# Designing a minibinder against a putative transcriptional regulator

The target is a putative transcriptional regulator from Bacillota.

Target sequence, possibly one domain of the protein: MSITSDIIRGHTETIILSHLAEKDSYGYEINKSIQQKTDNQYELKEATLYSAFRRLEQASLITSYWGNETTGARRRYYSITTLGKAALRQNKVDWEEAKQLIDKLIYGGNENV

Starting binder sequence: SEEELERLLLDDILILALKVLESDDEEENARNREKLRAVMRRLGRPVSEEEFRAVAQRMFDGHGKPYDEEKVNSAFEIYQSVQ

Predicted structure:
């Protein structure tokens, strides 16, 4: 499964948008959710996550705000925008198409039945 | 603003040092070291250990994870190594 990490990392932005479409969240929480959903087989490196947040904010697909934690440090929450929801929908379509094309290239269409 | 640009450059310095630290891929790390050098040239001044740690503290706080002193020490060593 180690080569799988590179493939998943290539979809970091879509994964983040998918989580944020359900609720606002912060970096550690998003990464914990990824670990739980993959049965601890995958987690994003912190620098990968920070870079993705930077790119998503620059593209106006998410916004951020500081939380109101009463104990400890305040967390930086991210929220998906309307543009972000539209990008997520398109990314899901693109992903389904890519899966089909990759299967054809790897298996040559011999995986019928 | 000029202050906002400097903050973004400092954030990028930390992020790139962490990328080098967190990866075993020699080609990726070579590219990230070059990016780190480019960001350092844009900043145009050295980053003190105190300033580097303050940037790191803010990032860990926002991320929601306890400050990891060993990781920050290692990232600072990487930063120093590419000067």
């Amino acid at each position: 499964m180690s080569i799988t990490s590179d493939i998943i990392r290539g979809h970091t932005e879509t994964i983040i948008l998918s989580h944020l479409a359900e609720k606002d969240s912060y970096g550690y929480e998003i990464n914990k959710s990824i670990q739980q959903k993959t049965d601890n087989q995958y987690e994003l490196k912190e620098a990968t996550l920070y870079s993705a947040f930077r790119r998503l904010e620059q593209a106006s697909l998410i916004t951020s705000y500081w939380g109101n934690e009463t104990t400890g440090a305040r967390r930086r929450y991210y929220s998906i925008t309307t543009l972000g929801k539209a990008a997520l929908r398109q990314n899901k379509v693109d992903w389904e198409e890519a899966k089909q094309l990759i299967d054809k290239l790897i298996y040559g269409g011999n995986e019928n039945v | 603003s000029e202050e906002e640009l400097e903050r973004l450059l400092l954030d990028d310095i930390l992020i790139l040092a962490l990328k080098v630290l967190e990866s075993d891929d020699e080609e990726e790390n070579a590219r990230n070291r070059e990016k780190l050098r480019a960001v350092m040239r844009r900043l145009g001044r050295p980053v003190s250990e105190e300033e580097f740690r303050a940037v790191a503290q803010r990032m860990f706080d926002g991320h929601g994870k306890p400050y990891d002193e060993e990781k920050v020490n290692s990232a600072f060593e990487i930063y120093q190594s590419v000067q």

Every structure and every effect on binding described here is computed by a model rather than measured.

## 1. D11Q and H63S

Q: Binder D11 has no consistent partner, while H63 rests against target G27, Y28 and Y50 and shares a backbone hydrogen bond with Y28. What do D11Q and H63S do together?

A: The candidate ranks worse, so the starting design remains the current lead. The model cannot place it reliably on the target. Losing the histidine ring beside two tyrosines is the likelier cause, although the substitutions are not tested separately.

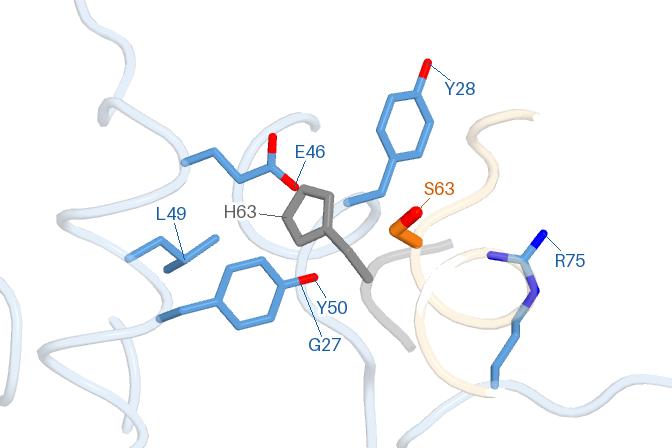
H63S near target G27, Y28 and Y50, with the old side chain gray, the new one orange and target residues blue. These views use one predicted model apiece and draw its polar contacts as dashes; the text counts only contacts that most of the models share.

## 2. D61E and G64V

Q: Binder D61 touches target A73, and G64, in a loop, only grazes target Y26, Y28 and R75. How does a candidate with D61E and G64V fare?

A: Predicted binding is weaker. E61 still touches A73, and binder V64 and F60 both gain contact with target Y50, so the contacts do not explain the drop. Valine may strain a loop that suits flexible glycine.

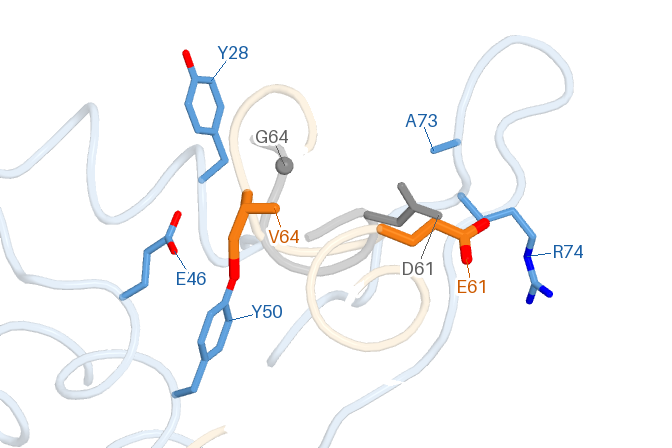
G64V and D61E near target Y28, Y50 and A73, with the old binder overlaid on the new pose.

## 3. D12Y

Q: D12, in the binder's first helix, forms a salt bridge with target R54. What happens with D12Y?

A: Computed binding goes down sharply, and no dependable arrangement of the complex emerges. Tyrosine is bulky and uncharged, so this single substitution suggests that the charge pair with R54 matters.

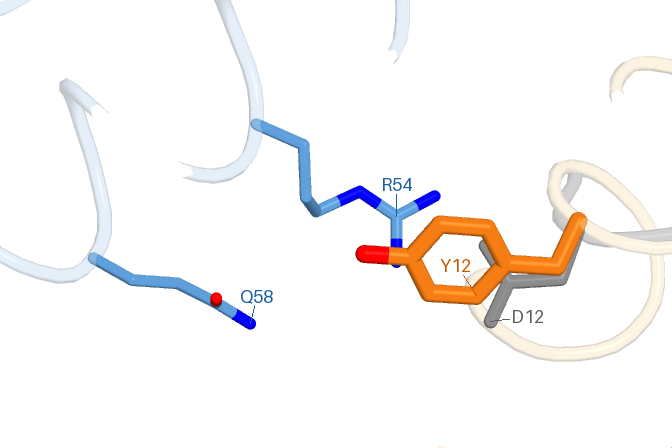
D12Y overlaid on the earlier design's pose, beside target R54 and Q58.

## 4. E22M

Q: Binder E22, in the first helix, lies against target K45, with a backbone hydrogen bond to it. It also hydrogen-bonds to the backbone of target E46 and A47, close to the negative charge of E46. Does E22M help or hurt?

A: The candidate is a far poorer predicted binder, and its placement is uncertain. Methionine removes the like charge but cannot replace glutamate's side-chain hydrogen bonds, which probably outweigh any repulsion.

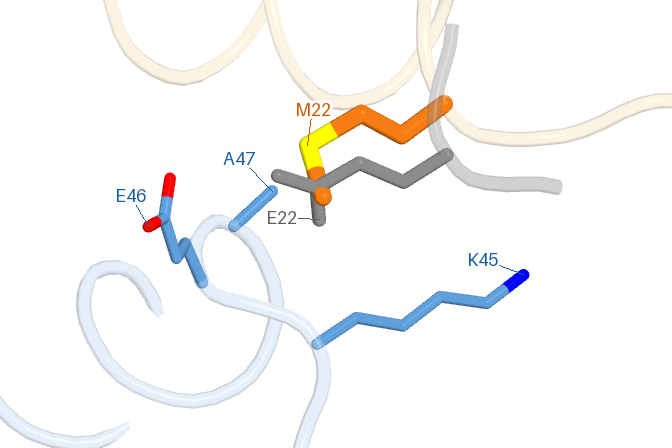
E22M beside target K45, E46 and A47.

## 5. M59W

Q: M59, in the binder's third helix, leans on target Y50. What does M59W bring?

A: It ranks far worse, and the model finds no convincing way to dock it. Methionine can bend around a neighboring ring, whereas rigid tryptophan may be too large for the space.

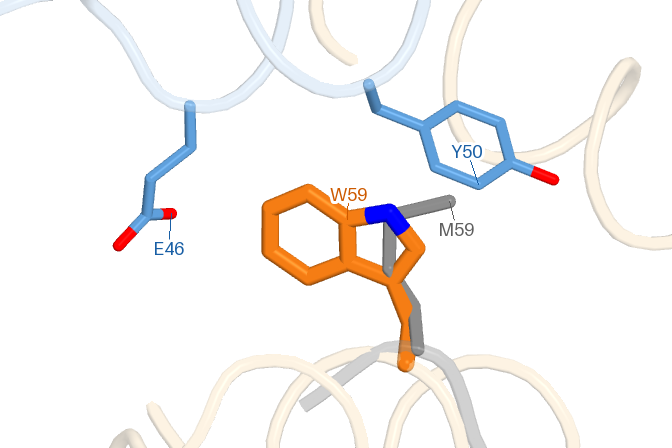
M59W beside target E46 and Y50.

## 6. L18K and K71L

Q: Binder L18, in the first helix, touches target Y50, and binder K71, in the fourth, forms a salt bridge with target E46. What follows from L18K with K71L?

A: By the model, this candidate is much less likely to bind, and its position is unresolved. One substitution puts a charge at a hydrophobic contact and the other removes a charge from an ion pair. Either could be responsible.

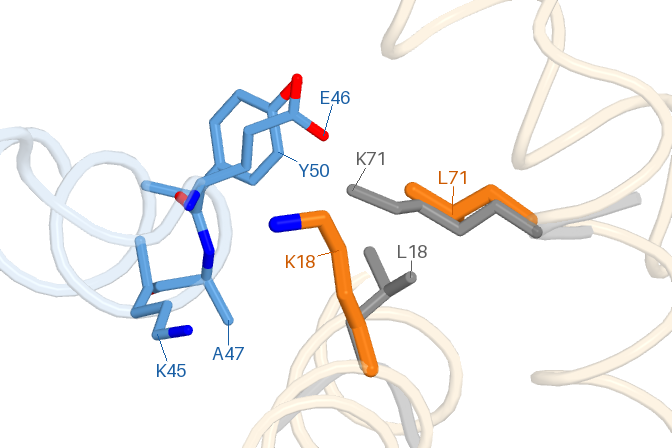
L18K and K71L overlaid on the earlier design's pose, near target E46, A47 and Y50.

## 7. D12L and K19L

Q: Binder D12 pairs with target R54, while K19, further along the same helix, touches target A47 and hydrogen-bonds to S51. How do D12L and K19L compare with the current lead?

A: Predicted binding is much weaker, with no trustworthy complex to inspect. Leucine side chains make neither salt bridges nor hydrogen bonds, so the loss of one or both polar links is a plausible cause.

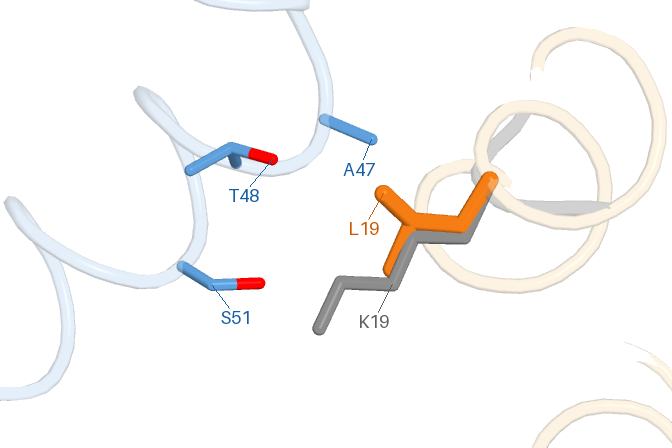
K19L overlaid on the earlier design's pose, near target A47, T48 and S51.

## 8. D12H and L18I

Q: Binder D12 meets target R54, and binder L18 meets target Y50. What is the effect of D12H with L18I?

A: Computed binding falls steeply, and the model cannot settle on a placement. Mostly neutral histidine, like tyrosine and leucine before it, lacks the negative charge that R54 appears to favor. Isoleucine's different branching may add to the cost.

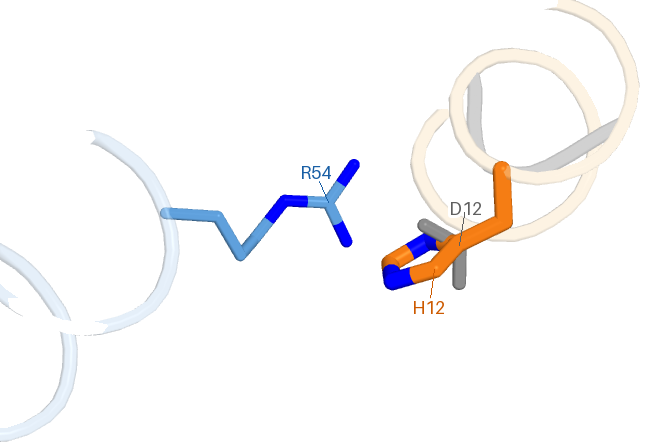
D12H overlaid on the earlier design's pose, beside target R54.

## 9. G62E and H63F

Q: At the end of the binder's third helix, G62 shares a backbone hydrogen bond with target R76, and H63 sits against target G27, Y28 and Y50. What do G62E and H63F do?

A: The candidate ranks better and becomes the current lead. F63 keeps histidine's contacts and also reaches target E46 and L49. E62 keeps the backbone bond, touches target W66 and forms a salt bridge with R76, while binder E22 loses its backbone bond to target K45. Phenylalanine plausibly fills this largely hydrophobic site more fully, but either substitution could supply the gain.

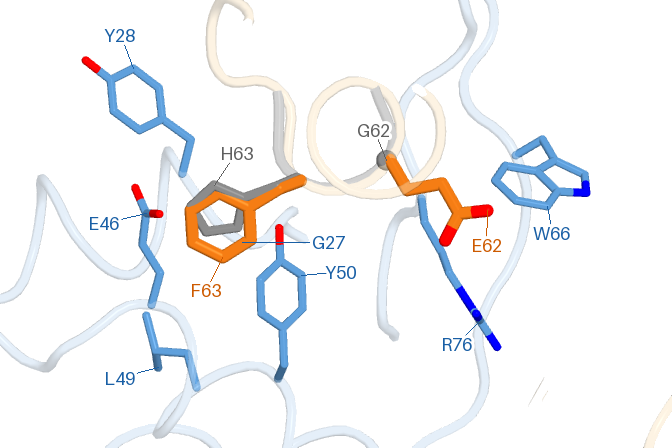
H63F and G62E among target Y28, E46, L49, Y50, W66 and R76.

## 10. D11E and E62G

Q: Binder D11, in the first helix, only brushes target R54, and binder E62 now engages target W66 and R76. What happens when D11E accompanies the reversion E62G?

A: Predicted binding is stronger, and both substitutions enter the current lead. E11 takes over the salt bridge with R76, while G62 retains the backbone bond. Binder R58 settles against W66, and binder L18 against target Y50. The longer acid at position 11 may satisfy R76 while glycine leaves room near W66, though their effects are not separated.

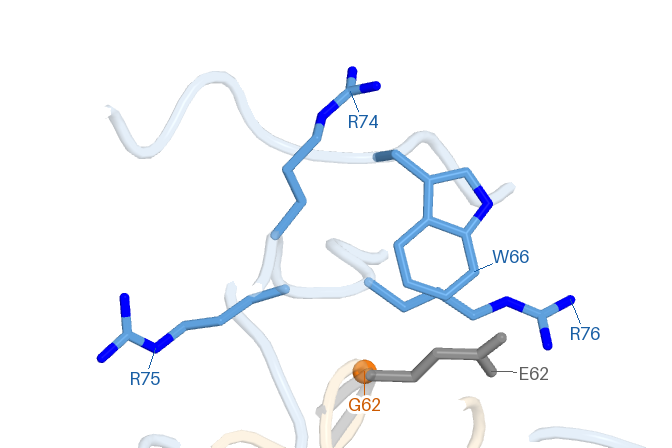
E62G near target W66, R74, R75 and R76.

## 11. E22Q and G62A

Q: Binder E22 hydrogen-bonds with target K45 and A47 next to acidic E46, and binder G62 bonds to the backbone of target R76. How do E22Q and G62A fare?

A: This is a poorer predicted binder. Q22 still touches K45 and gains a hydrogen bond to E46, but loses those to K45 and A47. A62 keeps the backbone bond and touches target W66, which binder R58 no longer does. Either trade could account for the decline.

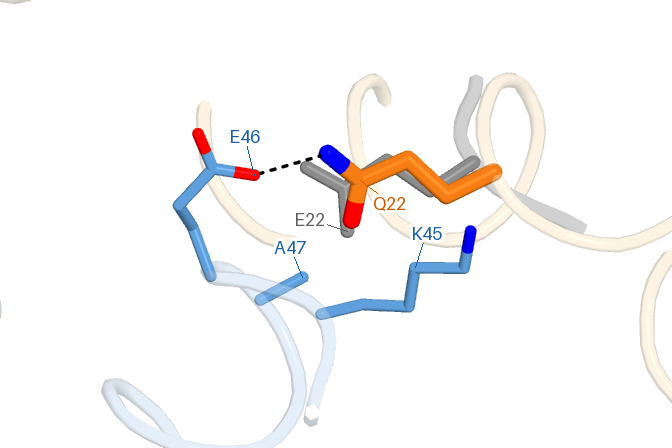
E22Q beside target K45, E46 and A47.

## 12. V72A

Q: V72, in the binder's fourth helix, makes no lasting contact with the target. What does V72A do?

A: Computed binding goes up, making this candidate the current lead. A72 has no regular target partner either, so contacts cannot explain the result. A smaller side chain might subtly adjust how the binder's helices sit together.

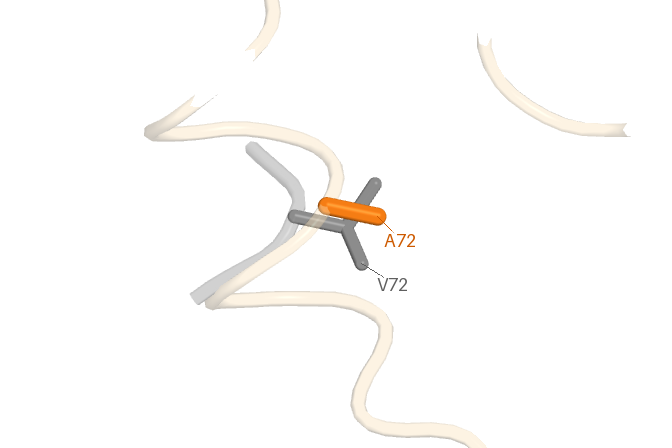
V72A, with no target residue near enough to draw.

## 13. E22Y and M59E

Q: Binder E22 touches and hydrogen-bonds with target K45 and A47. Binder M59 rests on target Y50, with a backbone hydrogen bond to it. What comes of E22Y with M59E?

A: The candidate ranks far worse. Y22 has no stable contact, and binder E28 loses its salt bridge with target R9. E59 keeps both interactions with Y50, though a charge may suit that ring poorly. The earlier E22M result suggests that losing E22 could be enough.

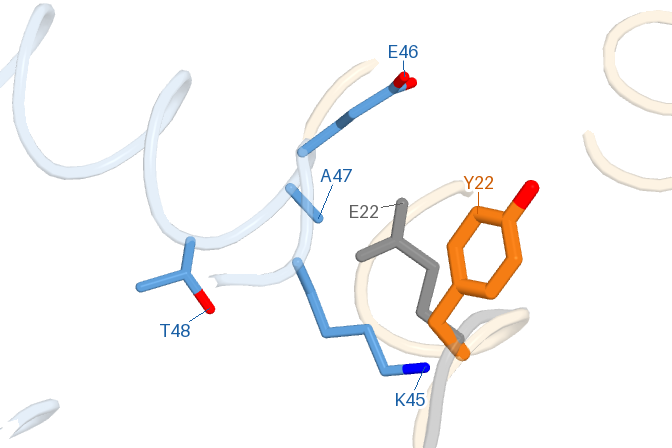
E22Y near target K45, E46, A47 and T48.

## 14. L14I and A38G

Q: Neither L14, in the binder's first helix, nor A38, in its second, consistently touches the target. What do L14I and A38G do?

A: Predicted binding is about the same, and the current lead stays. Neither new residue engages the target, which probably explains why the pair is tolerated.

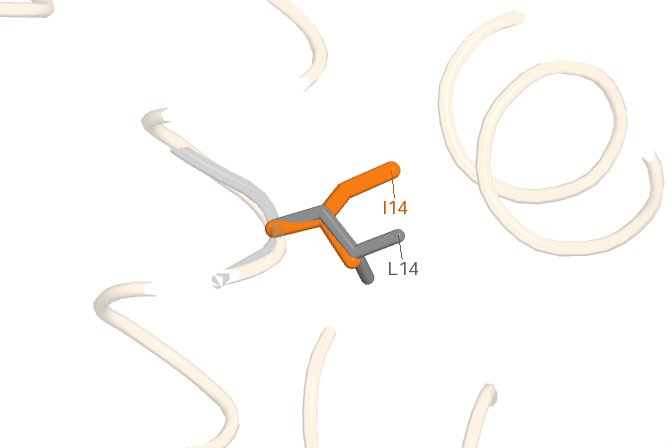
L14I, with no target residue close enough to show.

## 15. L14I and D61N

Q: Binder L14 has no regular target partner, and binder D61 lies against target A73. How does L14I fare with D61N?

A: The candidate ranks roughly level with the current lead and is not carried forward. I14 stays out of the interface, and N61 still touches A73. That contact apparently does not need a negative charge.

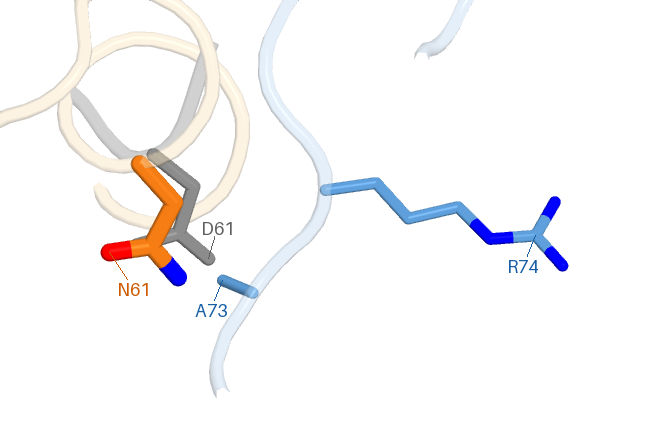
D61N beside target A73 and R74.

## 16. G62Q and F63D

Q: Binder G62 bonds to the backbone of target R76, and binder F63 nestles among target G27, Y28, E46, L49 and Y50. What results from G62Q and F63D?

A: Binding becomes much less likely, by the model. Both backbone bonds survive, and Q62 lies against target W66 and R76, but D63 no longer fits against Y28, E46 or L49. Binder E22 also loses its packing with target A47, and binder M59 its hydrogen bond to Y50. A small acid in a largely hydrophobic site near E46 is the likely problem, although Q62 may contribute.

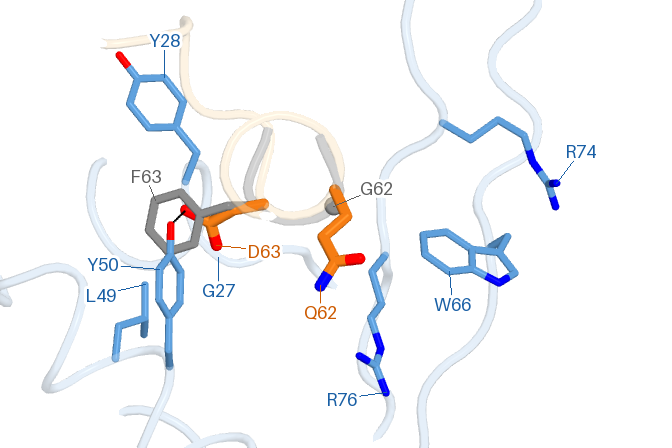
F63D and G62Q among target G27, Y28, L49, Y50, W66 and R76.

## 17. L18E and G62I

Q: Binder L18 rests against target Y50, while binder G62 contributes its backbone bond with target R76. Where do L18E and G62I leave the design?

A: Predicted binding is far weaker. E18 leaves Y50 and only skims target A47, while I62 keeps the backbone bond and presses against target Y50, W66 and R76. Binder E22 loses its backbone bond to target K45, and binder E28 and D61 lose their links to target R9 and A73, respectively. A lost hydrophobic contact, added bulk or both may shift the binder.

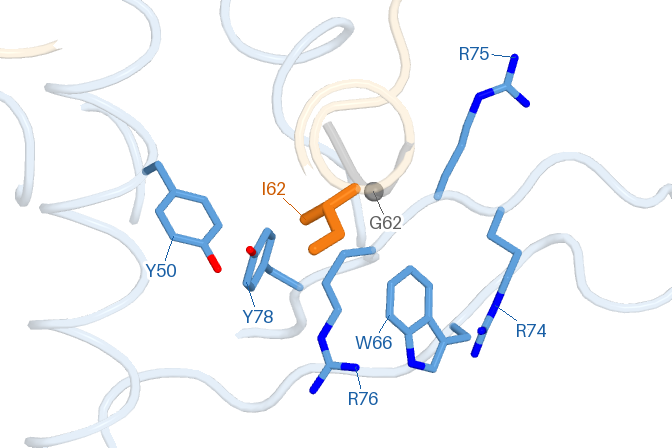
G62I near target Y50, W66, R76 and Y78.

## The resulting design

Candidate 12 is the best overall and ranks far better than the starting design. It carries D11E, H63F and V72A, with position 62 back at glycine.

Final binder sequence: SEEELERLLLEDILILALKVLESDDEEENARNREKLRAVMRRLGRPVSEEEFRAVAQRMFDGFGKPYDEEKANSAFEIYQSVQ

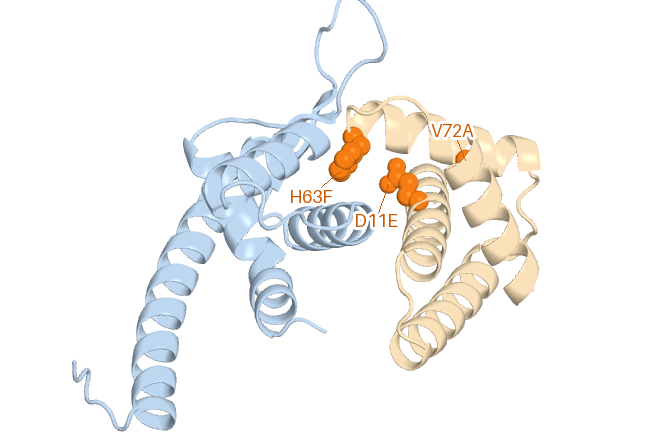
The whole final complex, with the target pale blue, the binder pale orange and the side chains that differ from the start as orange spheres.

## What this target wants from a binder

The predictions favor a hydrophobic center around target Y50, formed by binder I15, L18, M59 and F63. At position 63, they point to an aromatic ring that also reaches target Y28 and L49, although that position is only ever changed alongside another. Backbone hydrogen bonds from binder positions 62 and 63 to target R76 and Y28 hold this region in register.

Around that center, the model favors complementary charges: binder E11 with target R76, D12 with target R54, E28 with target R9, and K65 and K71 with target E46. Glutamate is preferred at binder position 22 despite the nearby E46, apparently for its hydrogen bonds. Away from the interface, alanine ranks above valine at binder position 72, for reasons the contacts do not reveal.

The predictions argue against removing the acids at binder positions 12 and 22 or putting tryptophan at 59. Paired substitutions also caution against charges at 18, 59 and 63, and against small polar residues at 63. Glycine is a reasonable choice at 62 and 64, where larger residues can add contacts without the candidate becoming a better predicted binder.